# An Acidic Helix Beside a Mixed Loop: Recognizing a Polyketide Cyclase with an Antibody Fv

The target is a polyketide cyclase from *Branchiibius*, possibly one domain of a longer protein. Its binding site poses a mixed chemical problem: acidic side chains on and near a helix, nonpolar strand surface, and a loop carrying both charges. A binder must answer each region with different chemistry while keeping both of its chains, VH and VL, in place.

The structures and outcomes below are all computed, not measured: each change was judged by how a structure prediction model rated the interface with and without it. Whether any of these designs binds in reality is unknown. Residues are numbered sequentially along each chain shown.

Target sequence: MRRQVAVRGDAPLEVAWHRYVDLDAWPDWSPQIRGVLCDQRTLAPGLRGTVQGLLGVGVPFEVLSVDTAARQWVWRASLLGSAVEMTHLLRTDGDQTVATLIAEGPAIVVLPYLPLATVALGRLTRA

Starting design, VH and VL: VH: EVQLQQSGAELVRPGASVKLSCTTSGFTSTIPIIHWVKQRPEQGLEWIGRLNLLSGIAKYDPKFQGKATITVDTSSNTAYLHLSSLTSEDTAVYYCDGPPTRGAMQYWGPGTSVTVSS VL: DIVMTQSPSSLTVTTGEKVTMTCKSSQSLTDPYIGLNFLTWYQQKPGQSPKLLIYWGSTRASGVPDRFTGSGSGTDFTLSISGVQAEDLAVYYCQNNIQYPRTFGAGTKLELK

Predicted starting complex, target first:
Amino acid sequence: MRRQVAVRGDAPLEVAWHRYVDLDAWPDWSPQIRGVLCDQRTLAPGLRGTVQGLLGVGVPFEVLSVDTAARQWVWRASLLGSAVEMTHLLRTDGDQTVATLIAEGPAIVVLPYLPLATVALGRLTRA
Amino acid sequence: EVQLQQSGAELVRPGASVKLSCTTSGFTSTIPIIHWVKQRPEQGLEWIGRLNLLSGIAKYDPKFQGKATITVDTSSNTAYLHLSSLTSEDTAVYYCDGPPTRGAMQYWGPGTSVTVSS
Amino acid sequence: DIVMTQSPSSLTVTTGEKVTMTCKSSQSLTDPYIGLNFLTWYQQKPGQSPKLLIYWGSTRASGVPDRFTGSGSGTDFTLSISGVQAEDLAVYYCQNNIQYPRTFGAGTKLELK
């Protein structure tokens, strides 16, 4: 299953981008993330780690690509024993930033994730 | 190629404050995270904290909360370490560590010596 | 906070010898999901800034000679130097990279006779 959500907000594009790039910032905008186990704190291709979710749930991940010029990055997470691939894009639209997430994986994982992702992207793009 | 430049040695009195700088250059894929490390004479390394140069978000060792504040000047890619209420225990060399590459912190500044004496 | 304990505090050796030093953490530095060891070794030569030596417990940084070997997992890690050379005179520090604060060990000082 492949689904897309897009959210716009007033944060400058560069501010929203560094919220993706700084793994220590993820808990500040994503309410389902308590922290990230990773020895690097800056987003990079091939980066591997574990997202620390609610109730002590760990989510292994790998960053597949980071394209700073295109403001796009792709990662894969293992949720409920299934891989979900997530593509993140940022673009400007007038004075606002539009954050797009494309999620691909089993429907049982993707569909419940979309509302949570929508909330998180609202916080990512908030000034 | 990649360089971290730190401000010069400081001689200061107890109770004063000091502001140390760390400027990055030569980065082609800017990784905007700077760490600060303290090394007292005849002692080991102590991690103070880190700063994201773009967001201004810092994380600290609890031992340094109230003592150290890390800030950024976004226009110059310069991080600052502010040390307050200086005592003799603050006499040390302070290193900034440049943006980490995959798996490691590769780039260390030359260090700034701070001497606190009456 | 994770306490990092290094031993011995110092070693005196001659060139050509093999040395081994240890780093023990108060909590596991191994991610139980992906198996990575979040332990870093640094070398600090006299009068110099620290230099990255080993990351992920066993991976040599760029430019680090093959005589440096990192090993271990969980709470117990080892740095070995086979065939110590004069330029290896330094203090060696381990650091936890699994959580904040990123605590260091007290160091192992390598001296040459």

On the target, D22, D24 and D28 form the acidic region, with H18 and A25 nearby. L37, C38, D39, Q40 and R41 lead into the loop, while R48, G49, T50, G58 and P60 supply strand surface. In the starting model, R50 of VH forms salt bridges with the target's D22 and D24, and VL lies largely over the strands and D39. This design was the first template.

## 1. P100T in VH

P100 sits in CDR-H3, and in the template it had no lasting contact with the target. The change replaced a rigid, nonpolar ring with a small polar side chain.

There is reason to expect that P100T makes binding to the target stronger; it became the new template. T100 made no lasting contact either. Elsewhere, I57 of VH came to rest against the target's A25, but the contacts do not show how the change at position 100 led to this.

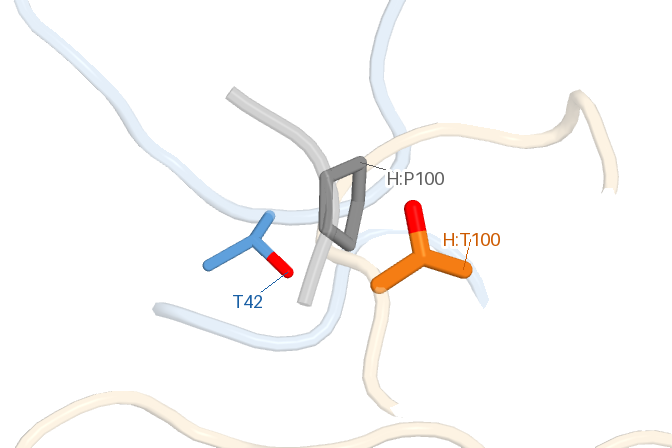
Close-up of P100T in VH, with the old side chain gray, the new one orange and the target's T42 blue. Throughout, dashed lines are the polar contacts of just the one model drawn; the description keeps to bonds found in a majority of the models.

## 2. T59N in VL

T59 belongs to CDR-L2 and had no lasting target contact in the template. Asparagine kept the position polar but replaced the hydroxyl with an amide.

T59N against the template, predicted result: equivalent. The template was kept. N59 also stayed clear of the target, so a neutral outcome is plausible for an exchange of one polar side chain for another away from the contact surface.

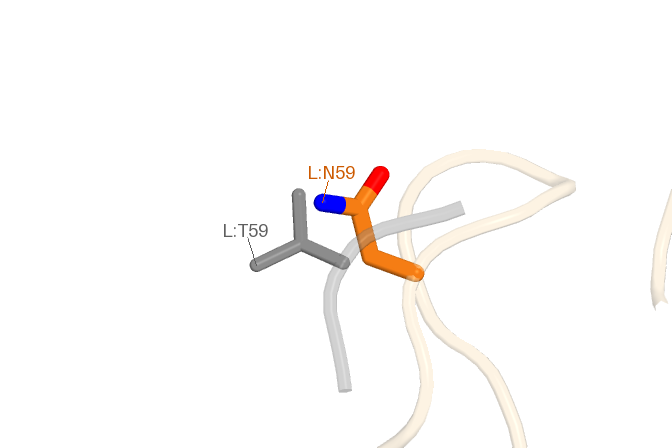
Close-up of T59N in VL, with no target residue close enough to be drawn.

## 3. N52F in VH with D31W/Y100N/R102P in VL

Four changes came together. In CDR-H2, N52 hydrogen-bonded to the target's D22. In CDR-L1, D31 lay against L37 and hydrogen-bonded to T50. In CDR-L3, Y100 contacted D24 through packing and a hydrogen bond, while R102 sat near the like-charged R41.

For the N52F/D31W/Y100N/R102P variant, binding to the target probably deteriorates, and by a large margin. The template stayed. The model gave no reliable placement for the variant, so its new contacts cannot be read. Losing several polar contacts at once may have contributed, but the round cannot assign blame to any one change.

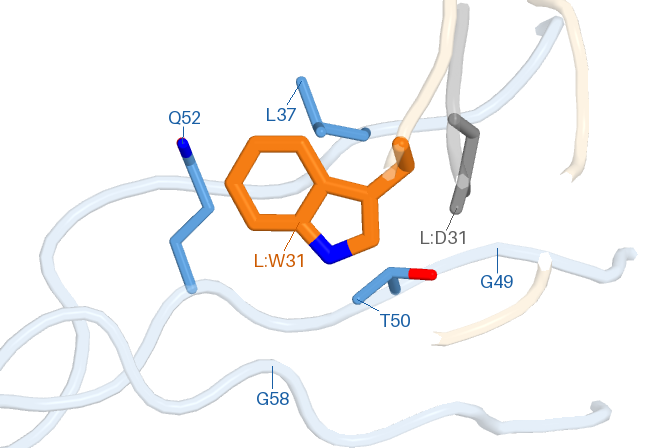
Close-up of D31W in VL, with the target's L37, G49, T50, Q52 and G58 drawn.

## 4. L54M/I57K/T101V in VH

L54 and I57, both in CDR-H2, rested against the target's H18 and A25 respectively. T101, in CDR-H3, shared a backbone-to-backbone hydrogen bond with R41.

There is reason to expect that L54M/I57K/T101V makes binding to the target stronger, and the trio was carried forward. M54 kept the contact with H18, K57 formed a salt bridge with D28, and V101 held no lasting contact. The binder also shifted: I33 of VH reached D22, Y33 of VL hydrogen-bonded to the backbone of G56, and I34 of VL met P60. In exchange, Y33 lost its packing against P60, and L36 and W56 of VL lost theirs against D39. Opposite charges at K57 and D28 offer a likely partial reason, though the three changes were not separated.

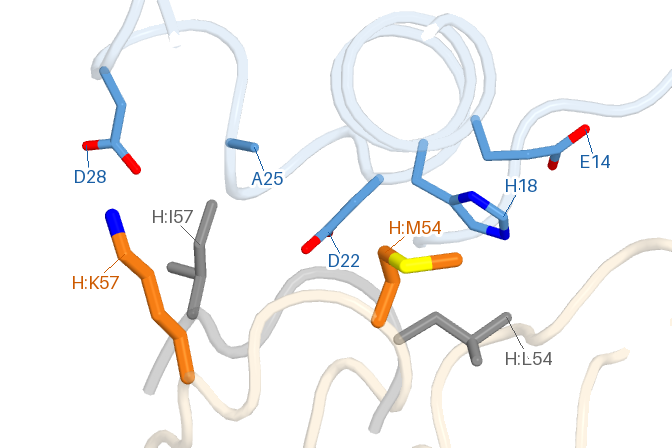
Close-up of I57K and L54M in VH, with the target's E14, H18, D22, A25 and D28 drawn.

## 5. I31L in VH

I31 lies in CDR-H1 and had no lasting contact with the target. Leucine has the same atoms in a different branching pattern, so size and polarity hardly changed.

I31L against the template, predicted result: far worse. The template was retained. The model did not settle on a trustworthy placement, and the earlier contacts offer no explanation for so large a drop.

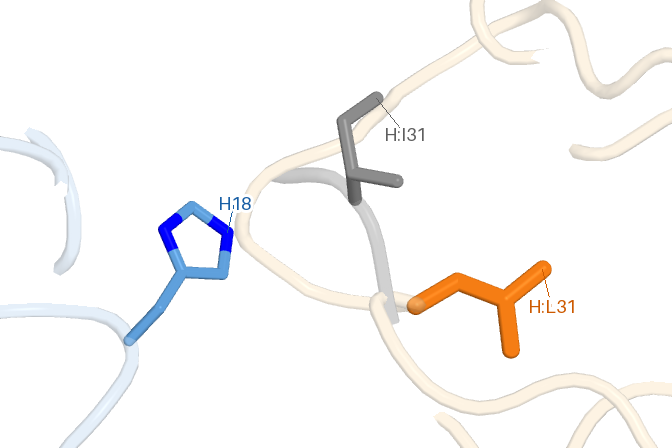
Close-up of I31L in VH, with the variant laid onto the earlier design's pose and the target's H18 drawn.

## 6. N97R in VL

N97, in CDR-L3, packed against the target's D39. The change exchanged a neutral amide for a longer, positively charged side chain.

For the N97R variant, binding to the target probably improves, and arginine entered the template. R97 still packed against D39 and added a hydrogen bond to that residue's backbone. Its positive charge beside an acidic residue is the likely advantage.

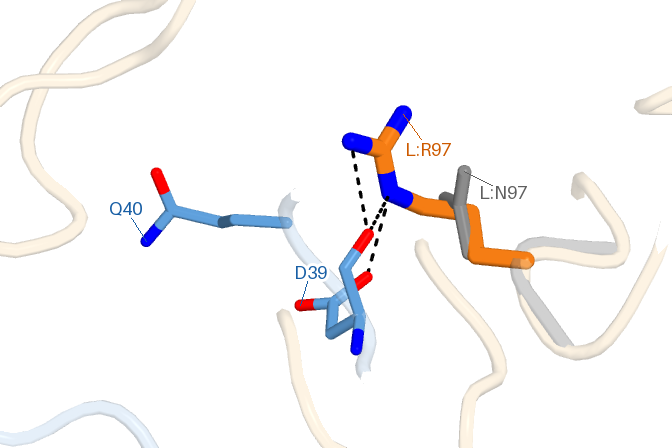
Close-up of N97R in VL, with the target's D39 and Q40 drawn.

## 7. G103D in VH

G103, in CDR-H3, made no lasting target contact. Aspartate gave this position a side chain and a negative charge.

There is reason to expect that G103D makes binding to the target stronger, so the change was kept. D103 did not touch the target in any lasting way either. The contacts leave the gain unexplained.

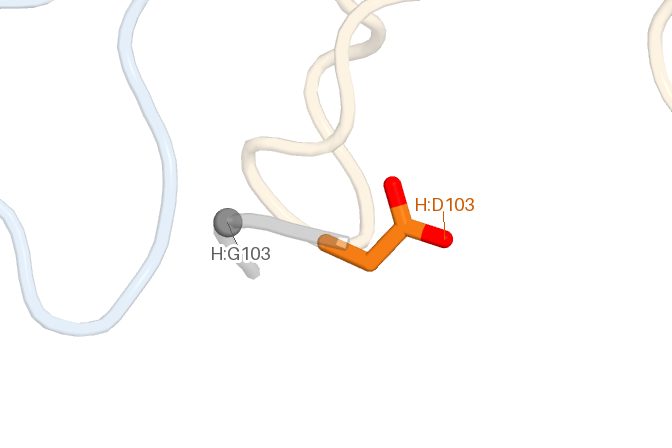
Close-up of G103D in VH, with the old binder laid onto the new pose and no target residue close enough to be drawn.

## 8. F38L/Y55W/R97D/Y100W in VL

F38, in CDR-L1, packed against the target's L37, C38 and D39. Y55, a framework residue, made only marginal contact with D39. R97 now had a salt bridge with D39 as well as its packing and backbone hydrogen bond, and Y100 packed against and hydrogen-bonded to D24.

F38L/Y55W/R97D/Y100W against the template, predicted result: far worse. The template remained in place. No dependable pose emerged from which to read new contacts. R97D would set a negative charge near the acidic D39, a plausible contributor, but its share cannot be separated from the others.

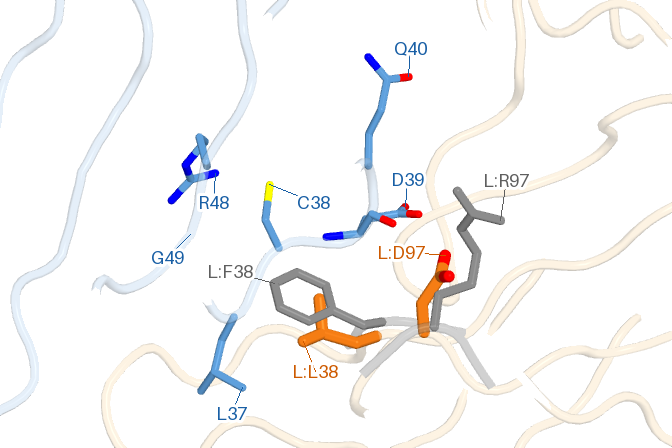
Close-up of F38L and R97D in VL, with the variant laid onto the earlier design's pose and the target's L37, C38, D39, Q40, R48 and G49 drawn.

## 9. I33L in VH with Y33L/R97F/I98L in VL

I33 of VH, in CDR-H1, packed against the target's D22. In VL, Y33 covered T50 and G58 and hydrogen-bonded to the backbone of G56; R97 held D39 by charge, packing and a backbone hydrogen bond; and I98 grazed L37.

For the I33L/Y33L/R97F/I98L variant, binding to the target probably deteriorates sharply. The template did not change. Its placement was too uncertain to interpret. Y33L and R97F both remove polar groups that had partners on the target, which may help explain the loss, but the four effects remain entangled.

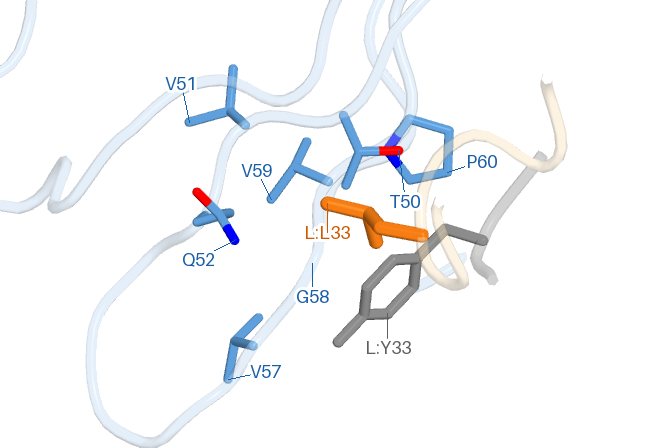
Close-up of Y33L in VL, with the variant laid onto the earlier design's pose and the target's T50, V51, Q52, V57, G58, V59 and P60 drawn.

## 10. T28G in VH

T28, in CDR-H1, had no lasting contact with the target. Glycine removed its side chain altogether.

There is reason to expect that T28G makes binding to the target neither stronger nor weaker. The template kept T28. G28 made no lasting contact, consistent with a side chain that had little direct role at the interface.

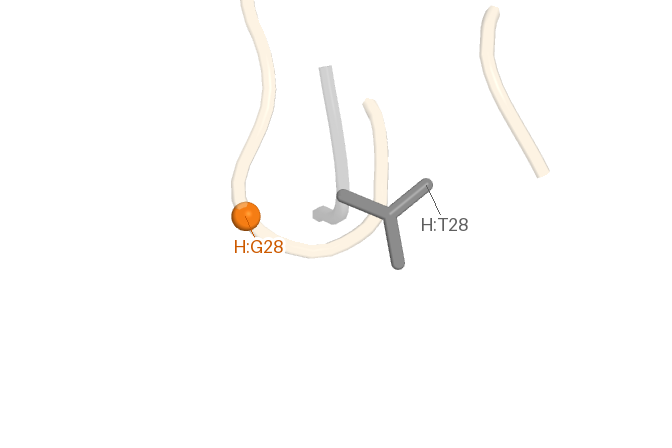
Close-up of T28G in VH, with no target residue close enough to be drawn.

## 11. D31S in VL

D31 still lay against the target's L37 and hydrogen-bonded to T50. Serine is also polar, but it is smaller and carries no charge.

D31S against the template, predicted result: far worse. Aspartate stayed. With no reliable variant pose, the new contacts are unknown; serine's shorter reach may have failed to replace the aspartate's contacts.

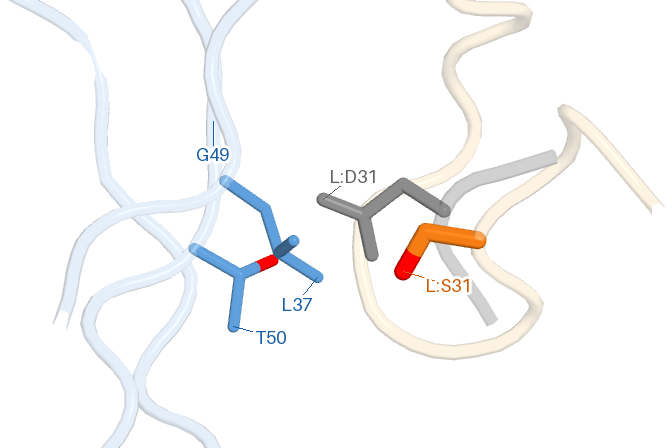
Close-up of D31S in VL, with the variant laid onto the earlier design's pose and the target's L37, G49 and T50 drawn.

## 12. P99G/T100W/V101I in VH with F38Y in VL

In CDR-H3, P99 packed against the target's Q40, while T100 and V101 brushed the loop from Q40 to P45. F38 of VL covered L37, C38 and D39.

For the P99G/T100W/V101I/F38Y variant, binding to the target probably deteriorates by a wide margin. The template was unchanged. The model reached no firm placement. The bulk of tryptophan at position 100 could have disturbed the loop contact, but this combination does not isolate it.

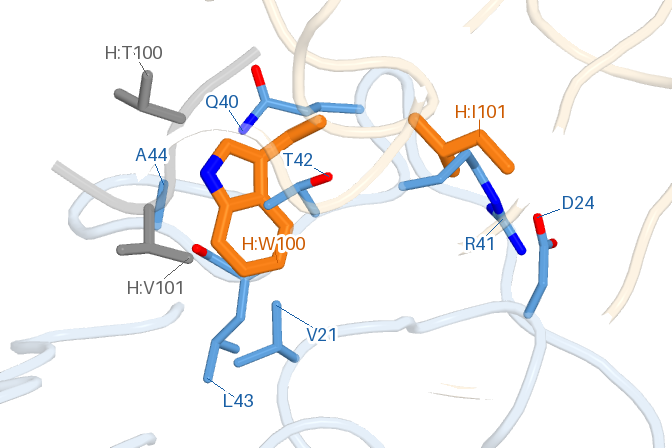
Close-up of T100W and V101I in VH, with the variant laid onto the earlier design's pose and the target's V21, D24, Q40, R41, T42, L43 and A44 drawn.

## 13. T28G/N52G in VH with F38Y/Q99E in VL

T28 of VH and Q99 of VL had no lasting target contacts. N52 of VH hydrogen-bonded to D22, and F38 of VL packed against L37, C38 and D39.

There is reason to expect that T28G/N52G/F38Y/Q99E makes binding to the target stronger, and all four changes joined the template. Y38 kept the packing and added a hydrogen bond to the backbone of L37. G52 only grazed D22, but S55 of VH now packed against and hydrogen-bonded to that aspartate, while I33 of VH reached R41. G28 and E99 remained without lasting contacts. Tyrosine's added hydroxyl is a plausible help, but the gain belongs to the group; T28G alone had been neutral in an earlier template.

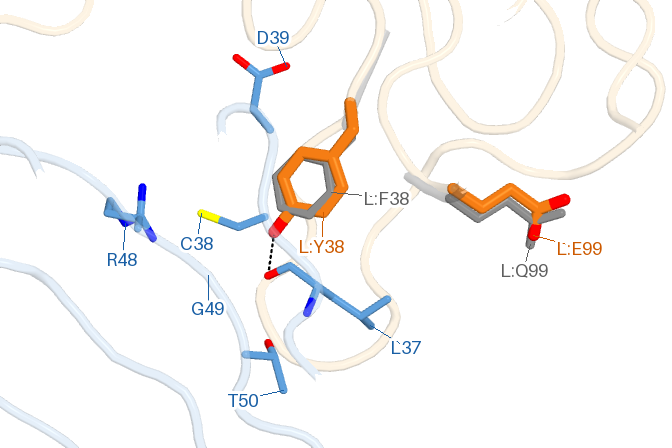
Close-up of F38Y and Q99E in VL, with the target's L37, C38, D39, R48, G49 and T50 drawn.

## 14. D31M in VL

D31 again packed against L37 and hydrogen-bonded to T50. Methionine offers length and nonpolar surface but no charge.

D31M against the template, predicted result: far worse. Aspartate was retained. The variant had no reliable pose; losing the acid group that could serve T50 is a likely factor.

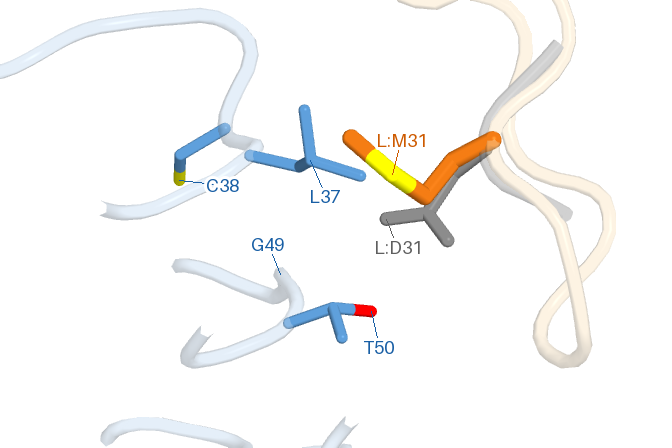
Close-up of D31M in VL, with the variant laid onto the earlier design's pose and the target's L37, C38, G49 and T50 drawn.

## 15. Y38S in VL

Y38 packed against L37, C38 and D39 and hydrogen-bonded to the backbone of L37. Serine keeps a hydroxyl but removes the aromatic ring.

For the Y38S variant, binding to the target probably deteriorates greatly. Tyrosine stayed in the template. No trustworthy new contacts were available, but loss of the ring's broad packing surface is the likely reason.

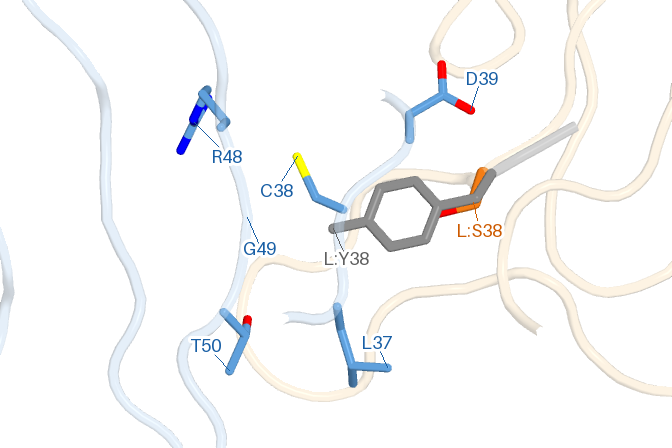
Close-up of Y38S in VL, with the target's L37, C38, D39, R48, G49 and T50 drawn.

## 16. I34Q in VL

I34, in CDR-L1, packed against the target's R48, G49 and P60. Glutamine introduced a polar amide on a side chain of comparable size.

There is reason to expect that I34Q makes binding to the target neither stronger nor weaker, so isoleucine remained. Q34 kept contact with G49 and P60, lost that with R48, and hydrogen-bonded to the backbone of G49. The new polar contact may have offset the lost packing.

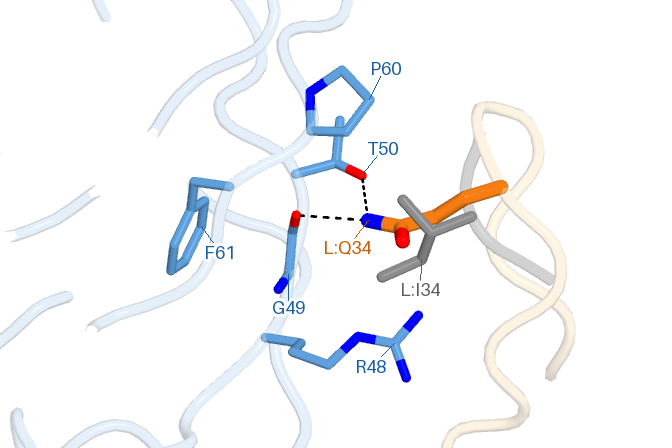
Close-up of I34Q in VL, with the target's R48, G49, T50, P60 and F61 drawn.

## 17. P32I in VL

P32, in CDR-L1, only grazed the target's L37. The change replaced its ring with a flexible nonpolar side chain.

P32I against the template, predicted result: equivalent. Proline was kept. I32 made no lasting contact, and since so little had been there to lose, a neutral result is reasonable.

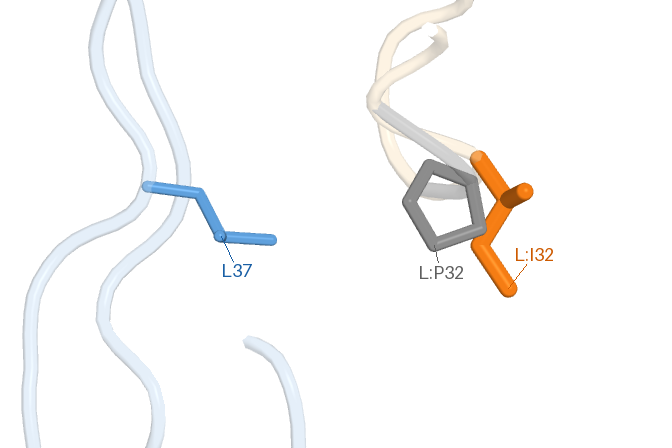
Close-up of P32I in VL, with the target's L37 drawn.

## The final design

The overall best is the template formed in Round 13, predicted to bind far better than the starting design.

Final design, VH and VL: VH: EVQLQQSGAELVRPGASVKLSCTTSGFGSTIPIIHWVKQRPEQGLEWIGRLGLMSGKAKYDPKFQGKATITVDTSSNTAYLHLSSLTSEDTAVYYCDGPTVRDAMQYWGPGTSVTVSS VL: DIVMTQSPSSLTVTTGEKVTMTCKSSQSLTDPYIGLNYLTWYQQKPGQSPKLLIYWGSTRASGVPDRFTGSGSGTDFTLSISGVQAEDLAVYYCQNRIEYPRTFGAGTKLELK

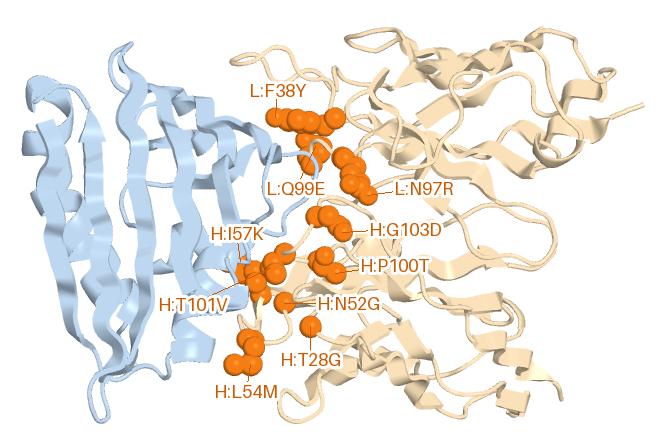
The whole final complex, with the target pale blue, the binder pale orange and the side chains that differ from the start shown as orange spheres.

## What this target wants from a binder

The predictions favor positive charge opposite the target's acidic residues. In VH, R50 engages D22 and D24, and K57 engages D28; R50 was never varied, and K57 arrived with two other changes. In VL, the benefit of R97 beside D39 is clearer, because N97R was tested alone. Replacing R97 with aspartate or phenylalanine occurred only within failing groups.

VL position 31 favors aspartate, which meets L37 and T50. Serine and methionine each brought a large predicted loss alone, and tryptophan appeared in a losing group. At VL position 38, an aromatic side chain suits L37, C38 and D39. Phenylalanine served the earlier templates and tyrosine the final one, whereas serine failed alone and leucine failed in company. Tyrosine's advantage over phenylalanine was not isolated.

VL position 34 accepts either isoleucine or glutamine. Y33 and Y100 of VL are best retained for their mixed packing and polar contacts, though their replacements were never tested alone. Near D22, S55 of VH can supply a polar contact when position 52 is glycine.

The predictions advise against negative charge facing D39, small side chains at VL position 38, and loss of the acid at VL position 31. They also advise caution away from direct contacts: I31L in VH was strongly unfavorable and G103D in VH favorable, and the contacts explain neither.